The binder in this study covers a mostly helical surface on an HTH luxR-type domain-containing protein from Streptosporangiales. Small and hydrophobic side chains make up much of that surface, alongside a few charged ones.

Target sequence: MGEGLTMSFSEVVARSEVVRKELDMERAGLTDDELLLLAELAKGVTVDRVGRRLDVSGRTVRRRLRGICDRIGVATAIEAVAWAARRRLI

Starting binder, 80 residues: SLEIIILLIKIIILEIKLDKLIKEYKKKIAKADDDDDDDDDDDDDIDELMKEFIKALRKFLEVQHKLEEVKEEIAAKESQ

Here is the predicted structure of the unmutated complex.
Amino acid sequence: MGEGLTMSFSEVVARSEVVRKELDMERAGLTDDELLLLAELAKGVTVDRVGRRLDVSGRTVRRRLRGICDRIGVATAIEAVAWAARRRLI
Amino acid sequence: SLEIIILLIKIIILEIKLDKLIKEYKKKIAKADDDDDDDDDDDDDIDELMKEFIKALRKFLEVQHKLEEVKEEIAAKESQ
């Protein structure tokens, strides 16, 4: 932790980059569209109805969910929804 | 404060319930894969588990939000 009474411009920039990097790590690189998909599931909407809301097939939704699960290291969609909820991403 | 403690306890209980529901859901989908000759009853059970999970998840989010509101209220009063 810095000890100065004031922070230099370069320290402000460096802290901003560290915070942004930490937020990206917490999101595991999920896009806003992927987080939207999880938020829709958190409302209790079925996969097929999510597809209709997003104008994609239910098969496409399931494929995207598998990709999300693989990226964050969980096996199921409900684990992915819980993961995002605990991190306040949805 | 007593309200914060109560909310933290509710969060812990809801996290335990969410973990239990996730475990039950994973067991059901694994059984459905093994029993190819089974009927639509597995789909209804999975739907009911999903409904219970969503209900508990929404309550978890509500309690989390309330906790943050209480923390903000206490911080505002202490700055007076």

All structures and binding changes here come from prediction, not from the lab. Each round tests substitutions in the parent sequence, the best design so far.

At the start, the binder's first helix lays I22, Y25 and K26 across target T76, I78 and E79, and pairs D19 with target R86. Its second helix runs from M50, on target I78, to E68, on target R88.

## Round 1: E15W/L61M

The E15W/L61M variant is predicted to lose much of its affinity. In the parent, E15 grazes target R86 and L61 rests on target A85. The variant has no reliable placement on the target, so contacts cannot tell us whether the bulky tryptophan or the flexible methionine is responsible.

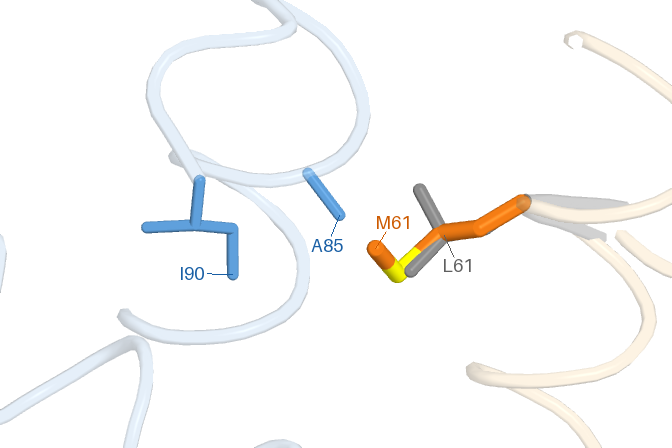
L61M near target A85 and I90, overlaid on the parent pose, with the old side chain gray, the new one orange and target residues blue. Here and below, any dashes link polar atoms that lie close in one sampled model; some don't hold up in repeat predictions, and the text doesn't count them.

## Round 2: Y25F/K26N/F53K/Q64P

The predicted affinity of Y25F/K26N/F53K/Q64P comes out far behind the parent's. No dependable pose emerges, and several causes are plausible. Asparagine cannot keep K26's salt bridge to target E79, lysine brings charge where F53 covers target I78, V81 and A82, and proline tends to break helices.

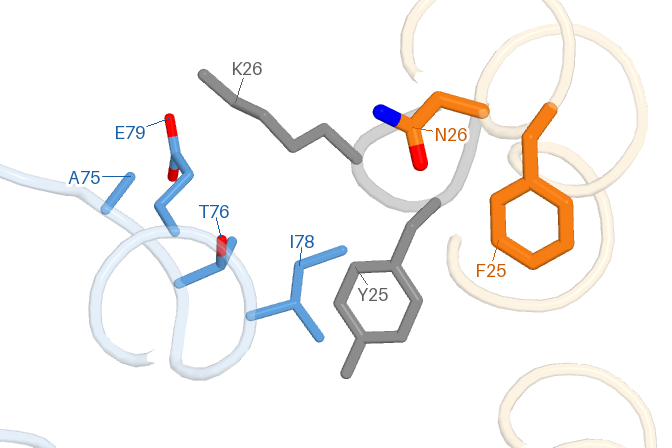
K26N and Y25F overlaid on the parent pose, near target T76, I78 and E79.

## Round 3: I22Y/Q64D

With I22Y/Q64D, the binder is expected to bind far less avidly than the parent. Its placement is uncertain. Tyrosine may be too large for I22's seat on target I78 and E79, while aspartate, a poor helix former, replaces a glutamine that only skims target A85, R86 and R88.

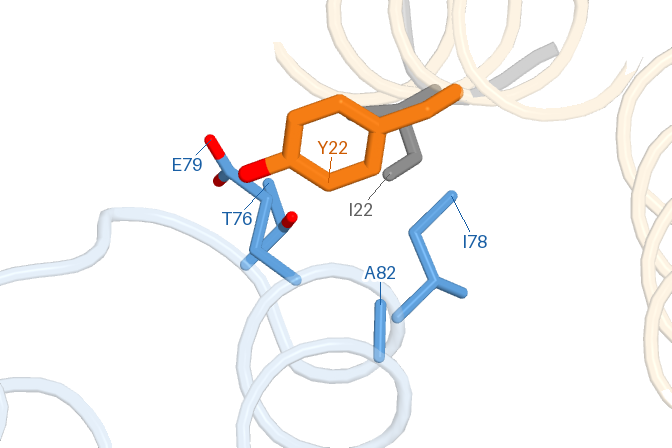
I22Y overlaid on the parent pose, near target I78 and E79.

## Round 4: D19E/Y25H

When D19E/Y25H is introduced, predicted binding declines. The model cannot place this variant with confidence. Glutamate keeps the charge D19 offers target R86 but changes its reach, and histidine offers less nonpolar surface than Y25 to target T76 and I78. Either could matter.

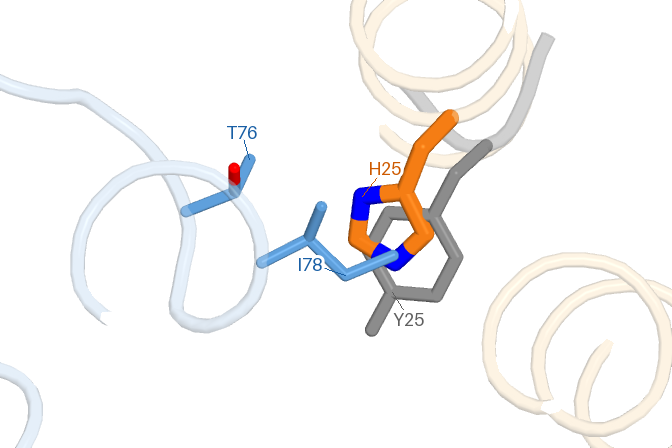
Y25H beside target T76 and I78.

## Round 5: I29S/L61I

The way I read the prediction, I29S/L61I is a gain for binding. Serine gives up I29's faint contact with target T76, and I61 sits on target A85 as leucine did. Nearby, binder Q64 gains a hydrogen bond to the backbone of A85, although Y25 loses target T76 and F53 loses target V81. The branched isoleucine may settle the helix differently, but its contribution is not isolated. Both substitutions enter the parent sequence.

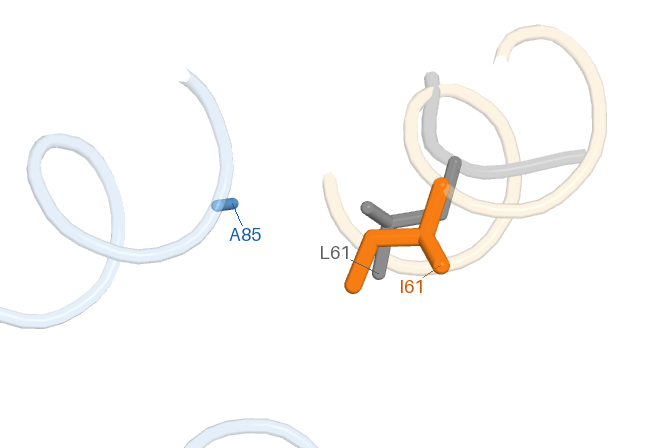
L61I beside target A85.

## Round 6: Y25K/E68Q

The binder bearing Y25K/E68Q falls far short of the parent in the model. It finds no convincing pose. Lysine removes the ring lying on target I78, which seems a greater sacrifice than neutralizing E68, now only just in touch with target R88.

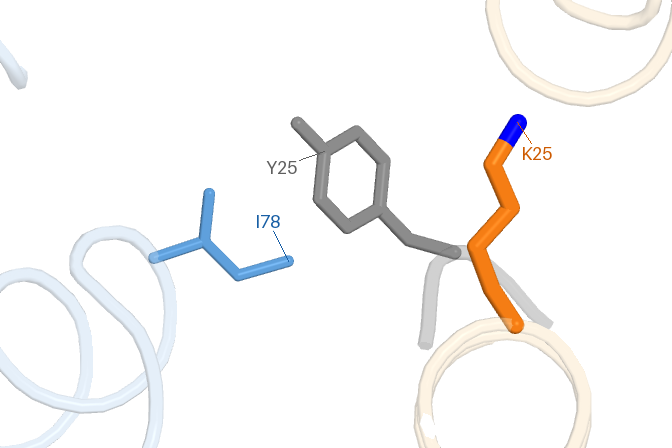
Y25K overlaid on the parent pose, near target I78.

## Round 7: E15S/E68D

The E15S/E68D variant gains predicted affinity. Where E15 only brushed target R86, S15 makes hydrogen bonds to it, one involving backbone. D68 turns a marginal contact with target R88 into a salt bridge, and binder Q64 now lies against R88 too. Shorter side chains appear to position their polar groups better for these arginines. Both are carried forward.

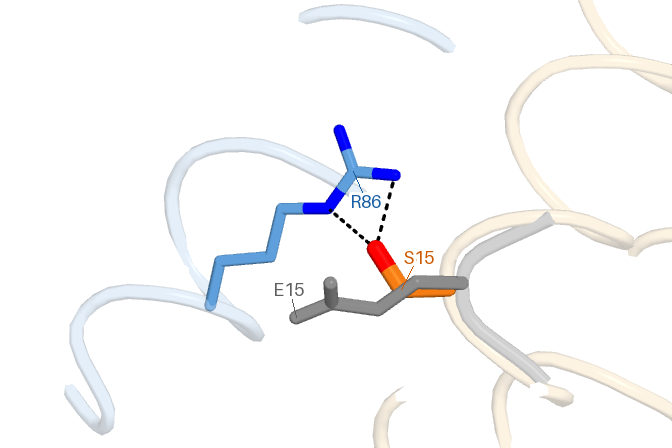
E15S beside target R86.

## Round 8: I54T/Q64E

Set against the parent, the computed affinity of I54T/Q64E comes out far behind. The pose is unresolved. Threonine shrinks the hydrophobic cover over target A42 and G44. Glutamate might seem suited to target R88, but it cannot donate the hydrogen bond that glutamine's amide gives the backbone of target A85.

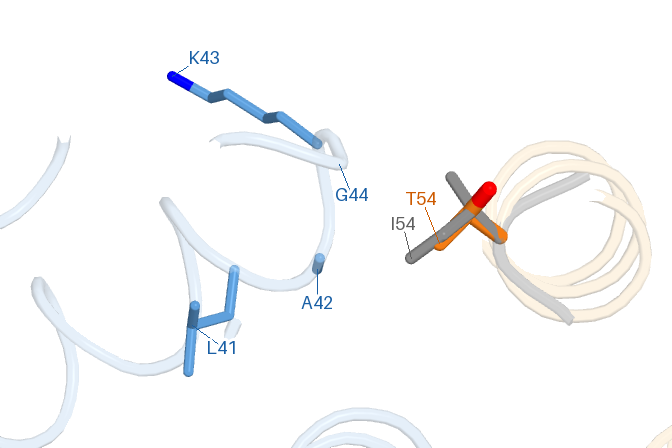
I54T overlaid on the parent pose, near target A42 and G44.

## Round 9: K26R/I61L

The model has K26R/I61L binding much less avidly than the parent. It yields no trustworthy pose. Arginine keeps K26's charge but may fit differently against target T76 and E79. Leucine reverses an earlier substitution, replacing an isoleucine that now touches target A85 and I90. Conservative changes can evidently be costly together.

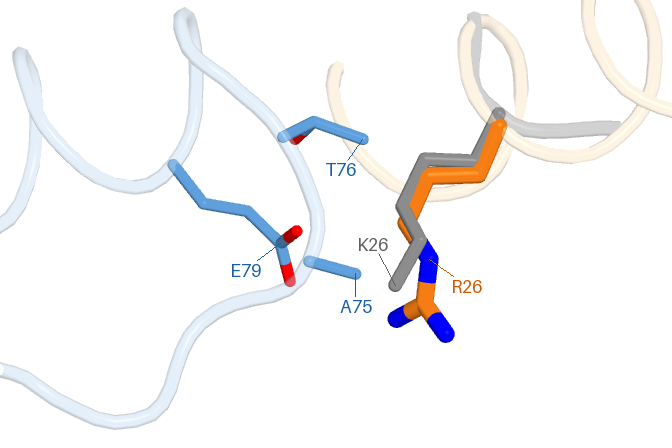
K26R overlaid on the parent pose, near target T76 and E79.

## Round 10: I22F/K26N

With I22F/K26N introduced, modelled binding declines sharply. Placement is again doubtful. Both parent residues contact target E79, so an aromatic ring at 22 and a lost charge at 26 may disturb the same patch.

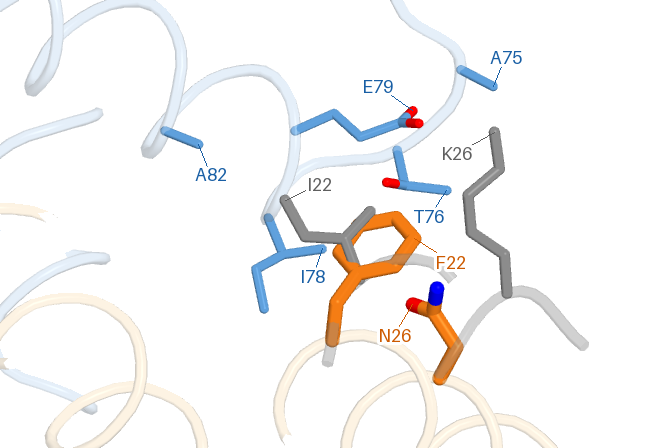
I22F and K26N near target T76, I78 and E79.

## Round 11: M50E/I54K

As I read the model, M50E/I54K is a large loss for binding. M50 grazed target I78 and I54 covered target A42 and G44, but neither charged replacement holds a steady contact. This nonpolar patch probably offers little to repay stripping water from a charge. Binder K26 also leaves target T76, and binder K71 comes near the like-charged target R88.

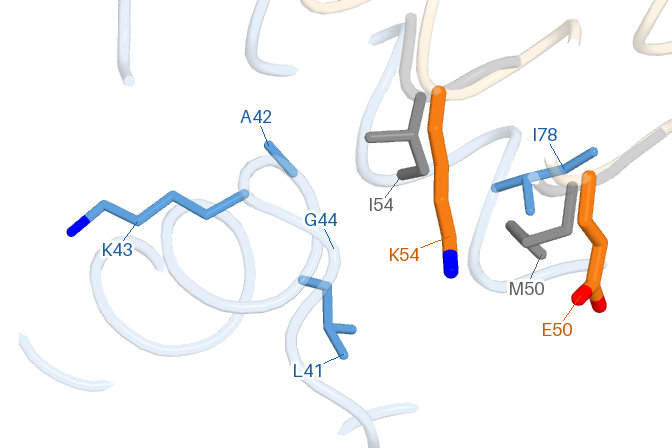
I54K and M50E near target A42, G44 and I78.

## Round 12: L57A/F60M

The binder bearing L57A/F60M is predicted to underperform the parent by a wide margin. L57 spans target A42 and V81, whereas alanine scarcely reaches V81. M60 keeps target R86 but drops F60's contact with target A85. Binder F53 picks up V81, yet I61 loses A85 and K26 loses target T76, suggesting thinner packing overall.

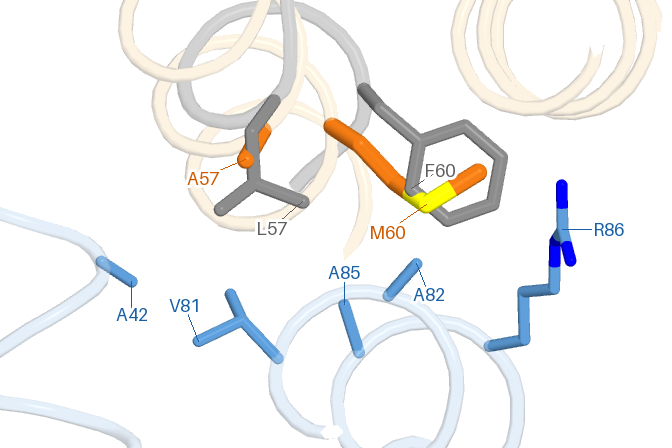
F60M and L57A near target A42, V81, A85 and R86.

## Round 13: M50I/L57A

The M50I/L57A variant loses heavily in predicted affinity. I50 makes no lasting contact, and A57 again leaves target A42 uncovered. Binder Y25, F53 and R58 gain contacts while K26 and Q64 lose some. Two large losses sharing L57A suggest that leucine's bulk matters, though neither isolates it.

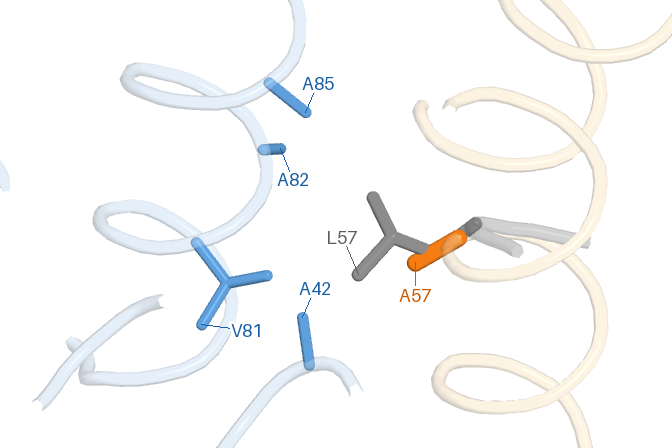
L57A near target A42 and V81.

## Round 14: K17R/E24Q/I54F/F60Y

The predicted affinity of K17R/E24Q/I54F/F60Y comes out ahead of the parent's. Binder positions 17 and 24 have no steady target contact before or after. F54 still covers target A42 and G44, Y60 still covers target A85 and R86, and binder Y25 regains target T76. A flat ring may suit the shallow alanine and glycine surface, but these similar contacts cannot assign the credit. All four join the parent sequence.

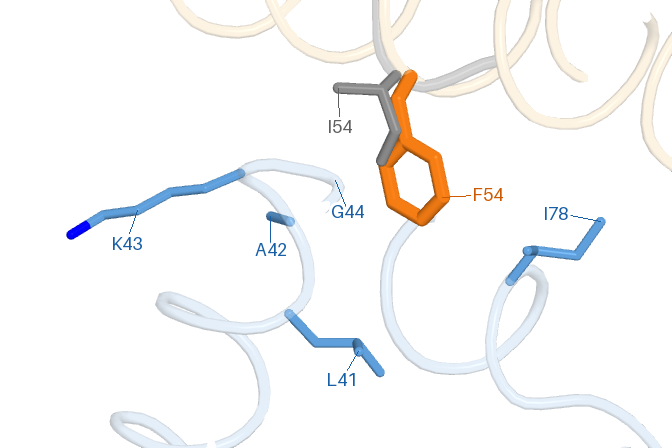
I54F beside target A42 and G44.

## Round 15: I22L/F54W

By prediction, the I22L/F54W binder should bind far less avidly than the parent. No settled pose is found. Tryptophan may overfill the space at target A42 and G44, or leucine's different branching may fit poorly on target I78 and E79.

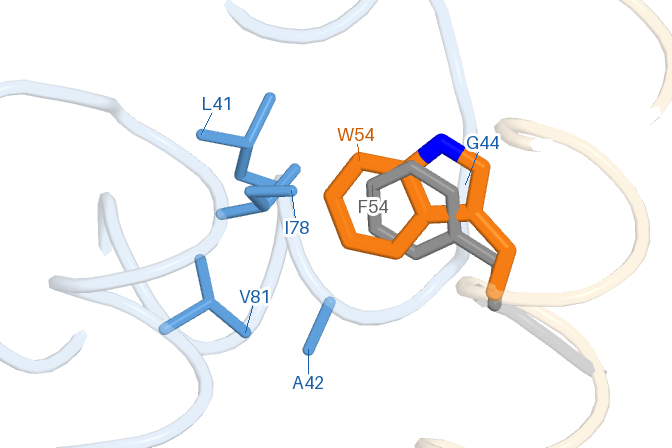
F54W overlaid on the parent pose, near target A42 and G44.

## Round 16: D19Q/F54L

When D19Q/F54L is introduced, computed binding declines steeply. Neutral Q19 forfeits the salt bridge to target R86, and L54 only skims target L41, A42 and G44. Since isoleucine packed there, shape probably matters as well as hydrophobicity. Binder Y25 loses target T76 and M50 loses target I78, while Q64 gains a backbone hydrogen bond with target R88.

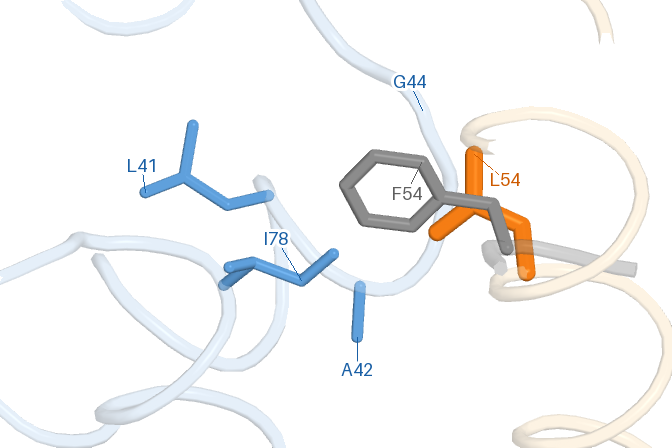
F54L near target L41, A42 and G44.

## Round 17: L18I/I61L/Q64A/D68E

I read L18I/I61L/Q64A/D68E as a predicted loss for binding. I18 stays peripheral, brushing target A82 and R86, and L61 still rests on target A85. A64 keeps contact with target R88 but loses the hydrogen bond to A85, and E68 gives up the R88 salt bridge. Those two missing polar links are the likeliest explanation.

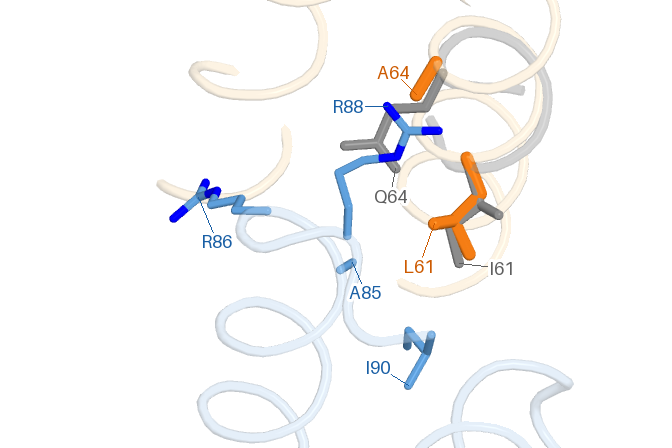
Q64A and I61L near target A85 and R88.

## The resulting design

The best design is the round 14 variant, carrying E15S/K17R/E24Q/I29S/I54F/F60Y/L61I/E68D. It is predicted to bind far better than the starting binder, with a confidently modelled interface.

Final sequence: SLEIIILLIKIIILSIRLDKLIKQYKKKSAKADDDDDDDDDDDDDIDELMKEFFKALRKYIEVQHKLDEVKEEIAAKESQ

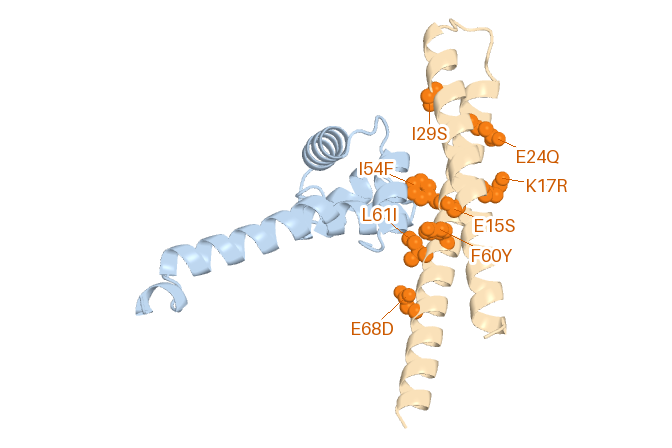
The final complex, with the target pale blue, the binder pale orange and side chains that differ from the start as orange spheres.

Every round combines substitutions, so preferences at single positions remain inferences. The predictions favor a well-fitted hydrophobic center: binder I22, Y25, M50 and F53 around target I78, F54 over target A42 and G44, L57 between target A42 and V81, and Y60 and I61 on target A85.

Around that center, they favor polar groups of the right length. Binder S15 and D19 engage target R86, K26 pairs with target E79, D68 pairs with target R88, and the Q64 amide bonds to the backbone of target A85.

They disfavor charges at binder positions 25, 50, 53 and 54, alanine at 57, aromatic rings at 22, tryptophan at 54, and loss of the amide at 64. Even look-alike replacements at 19, 22, 26 and 61 appear in variants with weaker predicted binding, so this surface seems to ask for matching shape as much as matching chemistry.